The target is the FixH protein from Dyadobacter, possibly a single domain of it. The binder is a nanobody (VHH), and its site is a patch of β-strands and adjoining loops that mixes hydrophobic and charged side chains.

Target sequence: MTYQPNSQQVTFVLPMYFTKAEIVFSKSSKSLENFSFKIVPTSKPVHAISTEILEKGQWLAQLIWSQGKSQFCSEQVIDIN

Starting nanobody: QVQLQESGGGLVQAGESLRLSCAASGGTSGIYIMGWFRQAPGKEREFVASILWSRGRTYAMDFVKGRFTISRDNSKNTLYLQMNSLKPEDTAVYYCAAMLRPGTINVEEDYDYWGQGTQVTVSS

Computed backbone of the complex, before any changes:
């Protein structure tokens, strides 16, 4: 997972064939500032999610995805200016 | 209880612009996110864009990014969708929706209240 501040997005790669995927943005101090977005399968393994809805500050980005009965999680801290 | 009423739809030619409005009334103080969805004939309803109601930050899908702008006027409790450079594939019924508690932004089942929809037709 890569944060691209100049493009105001996070990018990540998922298998072309996944069952379910979601990205969650959270601030450590407030649960009411959680934003989640369902990842819809596309013709490409690379996905981009805009960070424009996120307020200035530090966020934890959690990519949660599944393939069959297996579930995976990838995390990254991002700083929104 | 929130009531939503869309307006501003119509028939336009490709390349033209249109602005949709959604007036919110009733118990609007609890709105967390407002969003636009659309449904083309024979297709499932799809997410277009949303706005964090209290702060005005926005999210828009890539297929409309740079062409559509979501905005709000809190003094009128009104959500807007400015649609520029319209294409025939933008032809759909456009729905306004409100989410009252944190949920998944692009999942229609997480939106609590819906308008009746307004038709946008872009001539080919």
């Amino acid at each position: 997972m890569t944060y691209q501040p100049n493009s105001q997005q996070v990018t990540f790669v998922l298998p072309m064939y996944f069952t379910k995927a979601e990205i969650v943005f959270s601030k450590s101090s407030k649960s009411l500032e959680n934003f989640s977005f369902k990842i819809v399968p596309t013709s490409k393994p690379v996905h981009a999610i805009s960070t424009e809805i996120l307020e200035k500050g530090q966020w934890l980005a959690q990519l949660i995805w599944s393939q069959g009965k297996s579930q995976f999680c990838s995390e990254q801290v991002i700083d929104i200016n | 209880q929130v009531q939503l009423q869309e307006s501003g739809g119509g028939l336009v030619q490709a390349g033209e612009s249109l602005r949709l409005s959604c007036a919110a009334s009733g118990g609007t103080s609890g709105i967390y996110i407002m969003g636009w969805f659309r449904q083309a004939p024979g297709k499932e309803r799809e997410f277009v864009a949303s706005i964090l109601w209290s702060r005005g930050r926005t999210y828009a899908m890539d297929f409309v990014k740079g062409r559509f702008t979501i905005s709000r006027d809190n003094s009128k409790n009104t959500l807007y969708l400015q649609m520029n450079s319209l294409k025939p594939e933008d032809t759909a019924v456009y729905y306004c929706a409100a989410m009252l508690r944190p949920g998944t932004i692009n999942v229609e089942e997480d939106y609590d209240y819906w308008g009746q929809g307004t038709q946008v037709t872009v001539s080919s």

Numbering runs sequentially along each chain and follows no antibody scheme. The site centres on target residues L32 to K38, approached mainly by CDR3, and S50 to E55, approached by CDR2. All structures and outcomes here are model predictions, and none has been tested in the lab. Substitutions are always in the nanobody, and each mutant is compared with the reference, the best design up to that point.

## Mutant 1: N106I

N106I, in CDR3, is predicted to be severely damaging. The asparagine lies against target K38 and hydrogen-bonds to its backbone. An isoleucine side chain cannot make that bond, which may be part of the problem, but the mutant has no reliable modelled pose to examine.

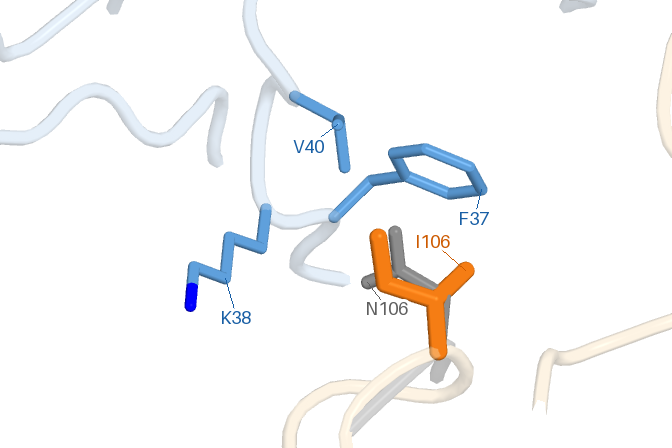
N106I laid onto the reference pose near target F37, K38 and V40, with the old side chain gray, the new one orange and target residues blue. These views use one predicted model apiece and draw its polar contacts as dashes; the text follows the consensus of the predictions, so the two can differ.

## Mutant 2: P102R

P102R is predicted to be tolerated. This CDR3 proline only grazes target L32 and N34, whereas arginine reaches L32, rests against it and hydrogen-bonds to its backbone. The added contact brings no net gain, so the reference stays.

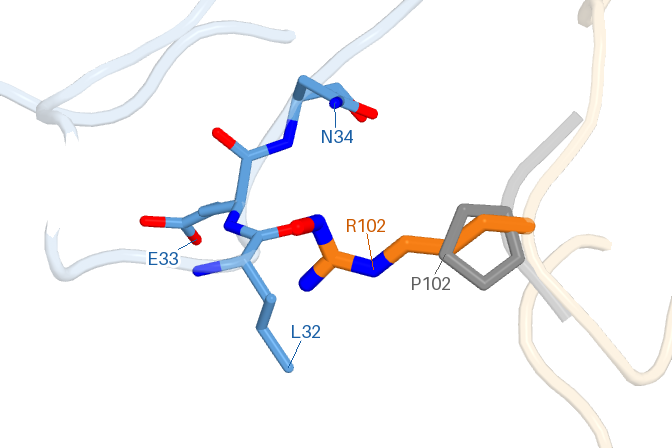
P102R beside target L32, E33 and N34.

## Mutant 3: R57Y

In CDR2, R57Y is predicted to impair binding. Arginine lies along target I53, L54 and E55 and hydrogen-bonds to the backbone of E52 and L54. Tyrosine keeps the packing but loses both bonds. It also removes a flexible, positive side chain from between two target glutamates, a plausible source of the cost.

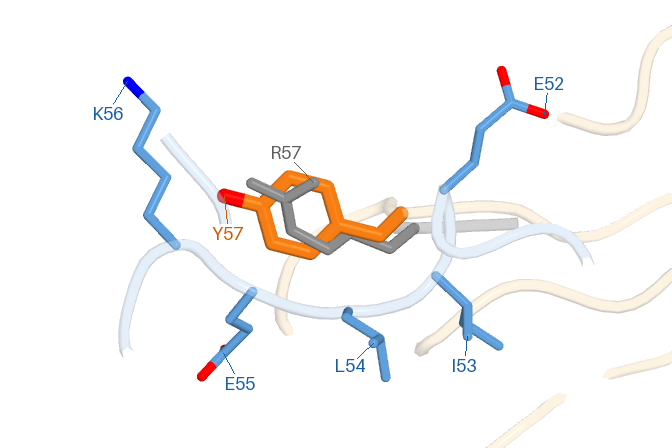
R57Y beside target E52, I53, L54 and E55.

## Mutant 4: T104Q

The CDR3 substitution T104Q is predicted to be harmless. Threonine sits against target F37 and K38, while the longer glutamine contacts S36 and K38 and hydrogen-bonds to E22. Nanobody I105 meanwhile loses its contact with target F35. Gains and losses appear to cancel, and the reference is unchanged.

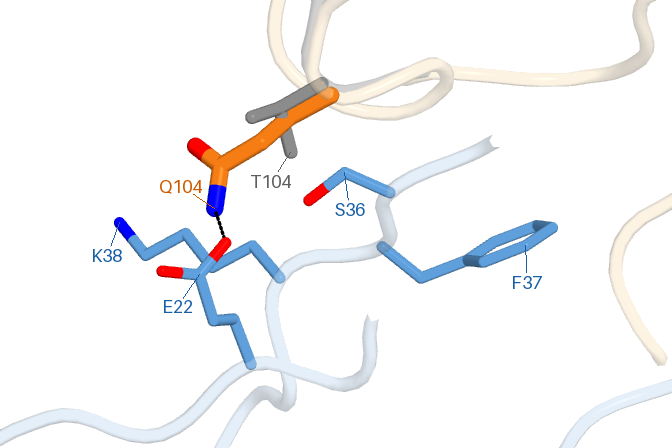
T104Q among target E22, S36, F37 and K38.

## Mutant 5: L52H

L52H is predicted to improve binding. Both the old and the new CDR2 side chain rest on target F35. A flat imidazole may suit the phenyl ring better than branched leucine does, though the contacts alone do not explain the gain. This mutant becomes the reference.

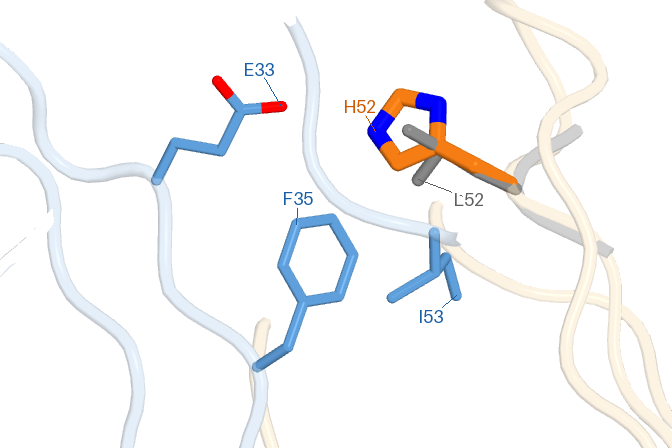
L52H beside target E33, F35 and I53.

## Mutant 6: Y59N/P102F

Together, Y59N and P102F are predicted to be harmful. In CDR2, Y59 covers target F37, S50 and I53, and the smaller asparagine no longer reaches S50. Phenylalanine at 102 adds packing on target N34, F35 and S36. A salt bridge that the reference makes from nanobody R57 to target E55 disappears. The cost cannot be assigned to either substitution.

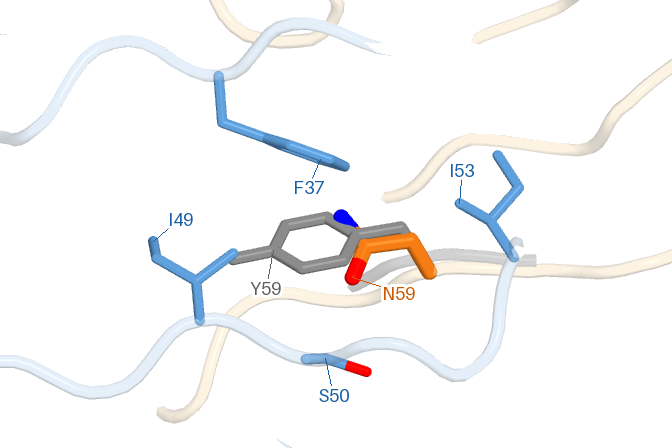
Y59N beside target F37, S50 and I53.

## Mutant 7: I105Q

I105Q, in CDR3, is predicted to be tolerated. Isoleucine touches target F35 and F37, and its backbone hydrogen-bonds to that of S36. Glutamine keeps the backbone bond and the F37 contact but leaves F35.

Nearby, the backbone of nanobody G103 gains a hydrogen bond to target S36, and nanobody T104 trades packing on S36 for a hydrogen bond to target E22. Nanobody R57 loses its salt bridge. With no net benefit, the substitution is not kept.

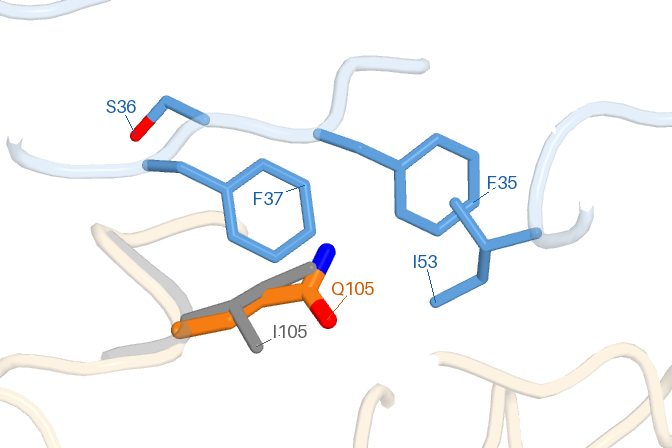
I105Q beside target F35, S36, F37 and I53.

## Mutant 8: P102Y/N106R

The CDR3 pair P102Y/N106R is predicted to impair binding severely. It replaces a barely engaged proline with a large ring, and the asparagine bonded to target K38 with a long, positive side chain. The complex can no longer be modelled with confidence. Position 106 is a suspect, given N106I, but this mutant does not separate the two changes.

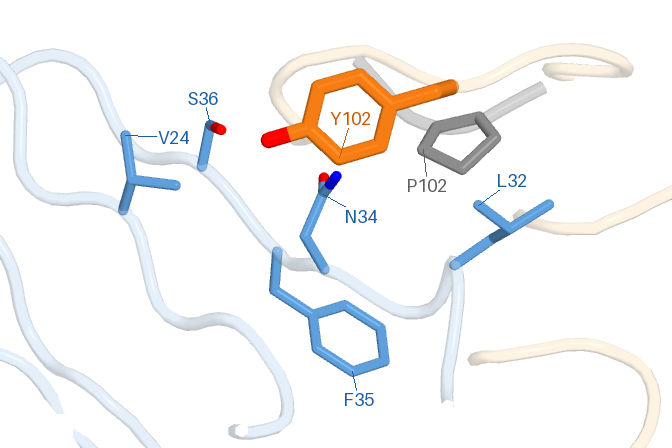
P102Y laid onto the reference pose near target L32, N34, F35 and S36.

## Mutant 9: T58A/I105V

T58A/I105V is predicted to be harmless. In CDR2, T58 only brushes target E52 and I53, and with alanine there its backbone hydrogen-bonds to that of I53. Valine at 105 preserves the contacts with target F35 and F37 and the backbone bond to S36. Nanobody R57 again loses its salt bridge. The smaller side chains seem adequate but no better, and neither is carried forward.

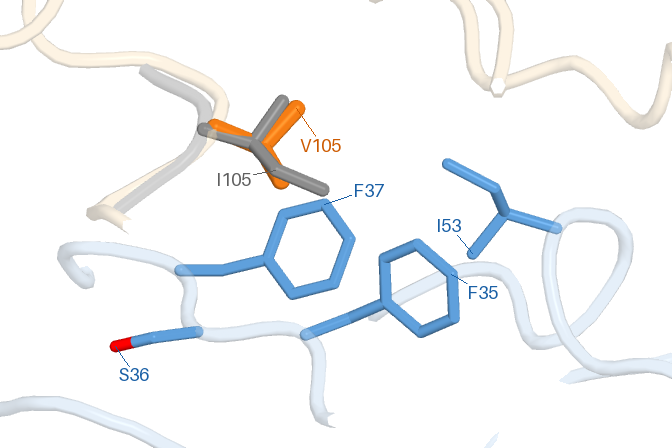
I105V beside target F35, S36, F37 and I53.

## Mutant 10: R57I/P102N

Combining R57I with P102N is predicted to be very damaging. The mutant yields no trustworthy pose. Isoleucine can supply neither the arginine's hydrogen bonds to the target backbone nor its salt bridge to E55, while the replaced proline has little contact to lose. This points toward position 57, without isolating it.

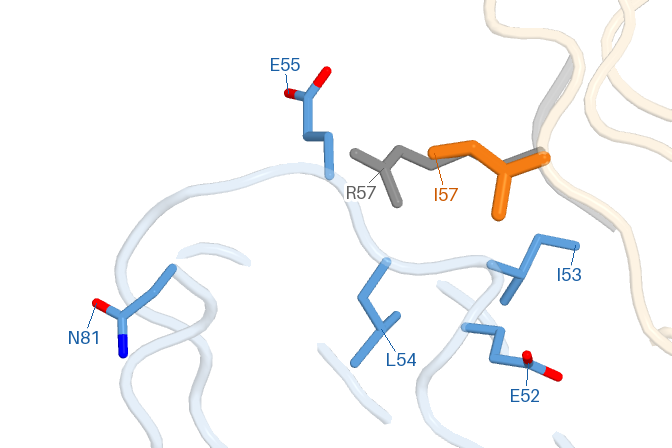
R57I near target E52, I53, L54 and E55.

## Mutant 11: S50P/T104V

S50P/T104V is predicted to be advantageous. Nanobody S50, in CDR2, hardly reaches target I53, but proline packs against it. Valine at 104 keeps the threonine's contacts with target S36, F37 and K38, with a methyl in place of the hydroxyl. Nanobody H52 now also touches target I53 and nanobody Y59 reaches target E52, although the R57 salt bridge is lost.

Closer nonpolar packing around target I53 and F37 is a plausible reason, but the credit belongs to the pair. Both substitutions enter the reference, joining L52H.

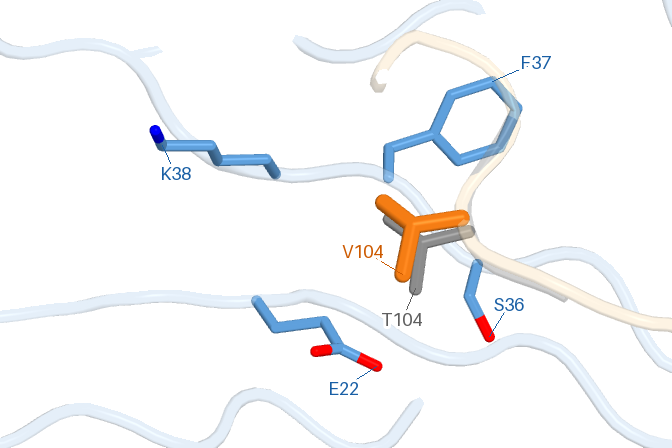
T104V among target E22, S36, F37 and K38.

## Mutant 12: N106D

N106D is predicted to be highly damaging. Aspartate has nearly the shape of asparagine, and in the model it keeps both the packing on target F37 and K38 and the hydrogen bond to the K38 backbone. The only loss is between nanobody H52 and target I53. These contacts do not account for so large an effect. The position may need a neutral amide, even beside a lysine.

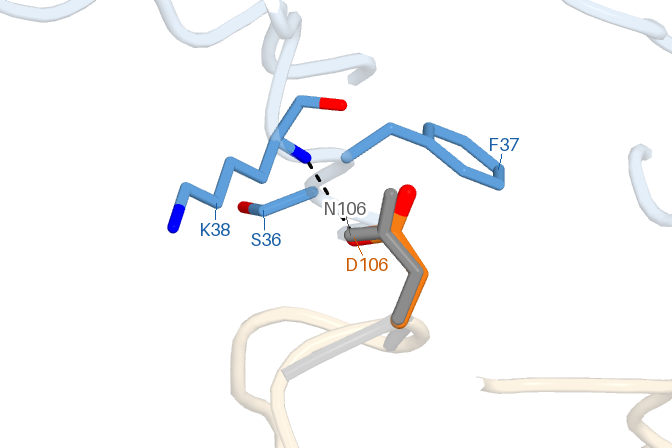
N106D beside target S36, F37 and K38.

## Mutant 13: N106R

On its own, N106R is predicted to impair binding severely. The asparagine's close fit against target F37 and K38 gives way to a model with no dependable pose. Arginine may be too long, and its charge may be unwelcome next to K38. The result suggests that N106R alone could account for the outcome of P102Y/N106R.

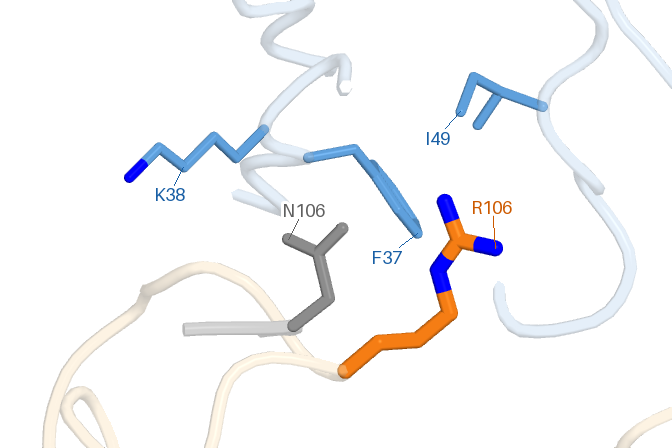
N106R near target F37, K38 and I49.

## Mutant 14: R55I/Y59W

The CDR2 pair R55I/Y59W is predicted to be very harmful. Nanobody R55 forms salt bridges with target E33 and E55, whereas isoleucine merely rests against E55. Tryptophan at 59 keeps the tyrosine's contacts with target F37, S50 and E52 but loses I53. The missing charge pairs are a likely cause, though the larger ring may contribute.

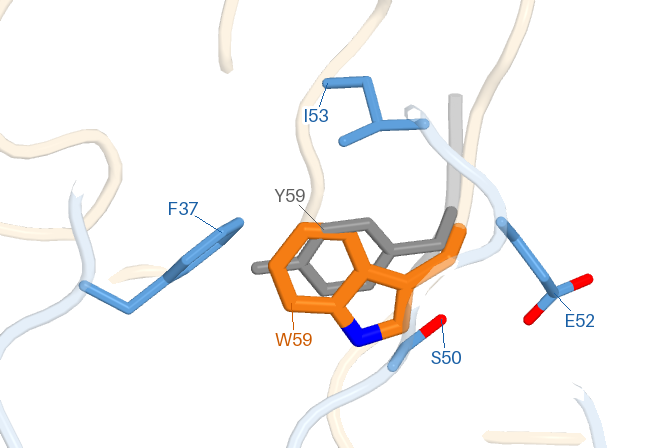
Y59W beside target F37, S50, E52 and I53.

## Mutant 15: I105Q

Made in the reference that now carries S50P/L52H/T104V, I105Q is predicted to be helpful. Glutamine again leaves target F35 and keeps the F37 contact and the backbone bond to S36. This time it also lies against S36 and makes a further hydrogen bond to that residue's backbone. Nanobody framework residues F47 and M61 come into contact with target F37 as nanobody Y59 leaves it.

The same substitution was neutral earlier, so its value seems to depend on the residues around it. This mutant becomes the reference.

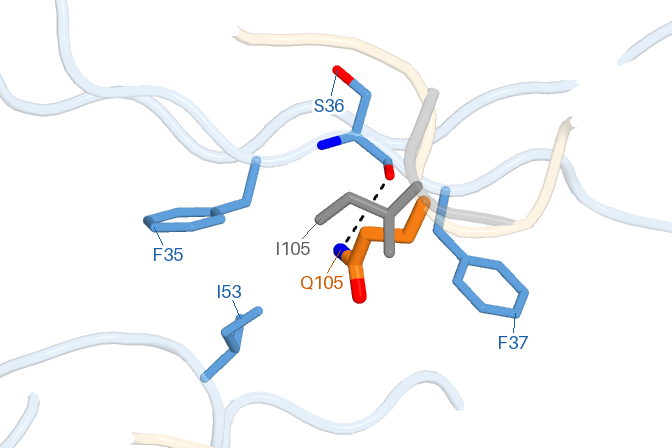
I105Q beside target F35, S36, F37 and I53.

## Mutant 16: T58H

T58H is predicted to be strongly damaging. Threonine only skims target E52, and histidine makes no consistent target contact, but nanobody R55 loses its salt bridge to target E55. Since alanine was tolerated here as part of a pair, the bulkier ring may be disturbing CDR2 and so acting indirectly.

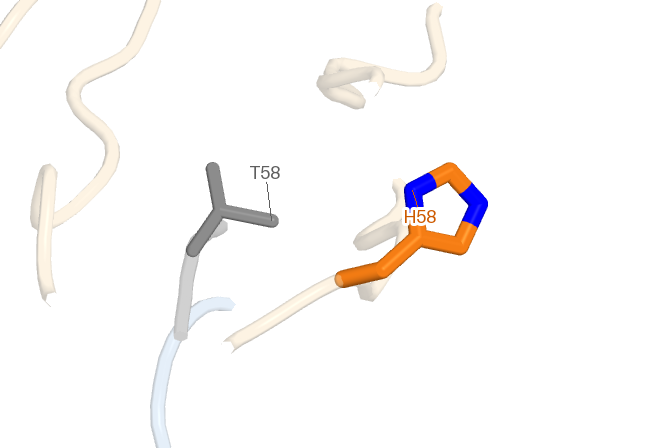
T58H, with the old binder laid onto the new pose and no target residue close enough to draw.

## Mutant 17: R55P

R55P is predicted to impair binding greatly. Arginine lies against target E55 and forms a salt bridge with it, while proline has no lasting contact and the whole pose shifts. In CDR1, Y32 moves its hydrogen bond from the backbone of target N34 to that of L32, and both Y32 and I33 of the nanobody leave target F35. Nanobody P50 now meets target F35 and F37.

As in R55I/Y59W, the positive charge is gone, which suggests that it helps anchor the complex. Proline may also distort the loop.

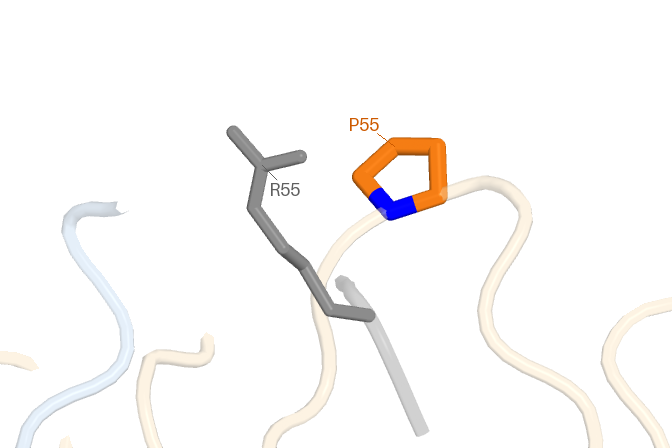
R55P, with the old binder laid onto the new pose and no target residue close enough to draw.

## Mutant 18: R57K

R57K is predicted to be tolerated. Lysine lies along target E52, I53 and E55 without the arginine's hydrogen bonds to the backbone of E52 and L54. Tyrosine also lacked those bonds and fared worse, so a long, positive side chain probably matters more here than the bonds themselves. The reference keeps arginine.

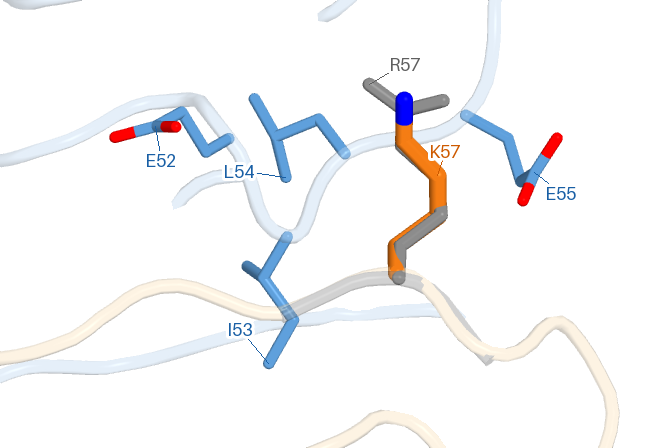
R57K beside target E52, I53, L54 and E55.

## The resulting design

The best design is mutant 15, which carries S50P/L52H/T104V/I105Q. It is predicted to bind far better than the starting nanobody, and its interface is modelled with confidence.

Final nanobody: QVQLQESGGGLVQAGESLRLSCAASGGTSGIYIMGWFRQAPGKEREFVAPIHWSRGRTYAMDFVKGRFTISRDNSKNTLYLQMNSLKPEDTAVYYCAAMLRPGVQNVEEDYDYWGQGTQVTVSS

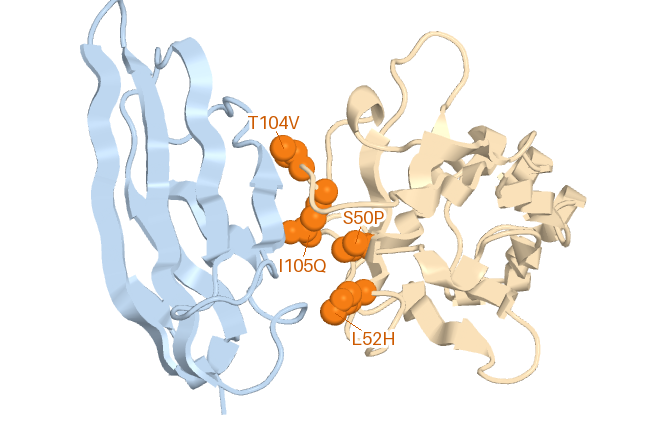
The final complex, with the target pale blue, the nanobody pale orange and the side chains that differ from the start as orange spheres.

## What this target wants

The predictions favor close packing on target F35, F37 and I53. In the nanobody, Y32, I33 and H52 cover F35, while F47, M61 and CDR3 residues 104 to 106 surround F37. Target I53 is met by P50, H52, R57 and Y59. Histidine is preferred to leucine at 52, and proline at 50 with valine at 104 is favored as a pair.

Along the target strand from S36 to K38, the models favor neutral amides that hydrogen-bond to the backbone. Nanobody N106 appears especially sensitive, since isoleucine, aspartate and arginine all carry large predicted penalties. Glutamine at 105 is favored once P50 and V104 are present.

The acidic stretch around target E52 and E55 appears to want positive partners: arginine at nanobody position 55 and arginine or lysine at 57, with framework K65 also pairing with E52. The predictions argue against uncharged replacements at 55 or 57 and against bulk at 58. Tyrosine is the cautious choice at 59, although its replacements were tested only in pairs. Extra contacts from position 102 bring no predicted benefit in these mutants.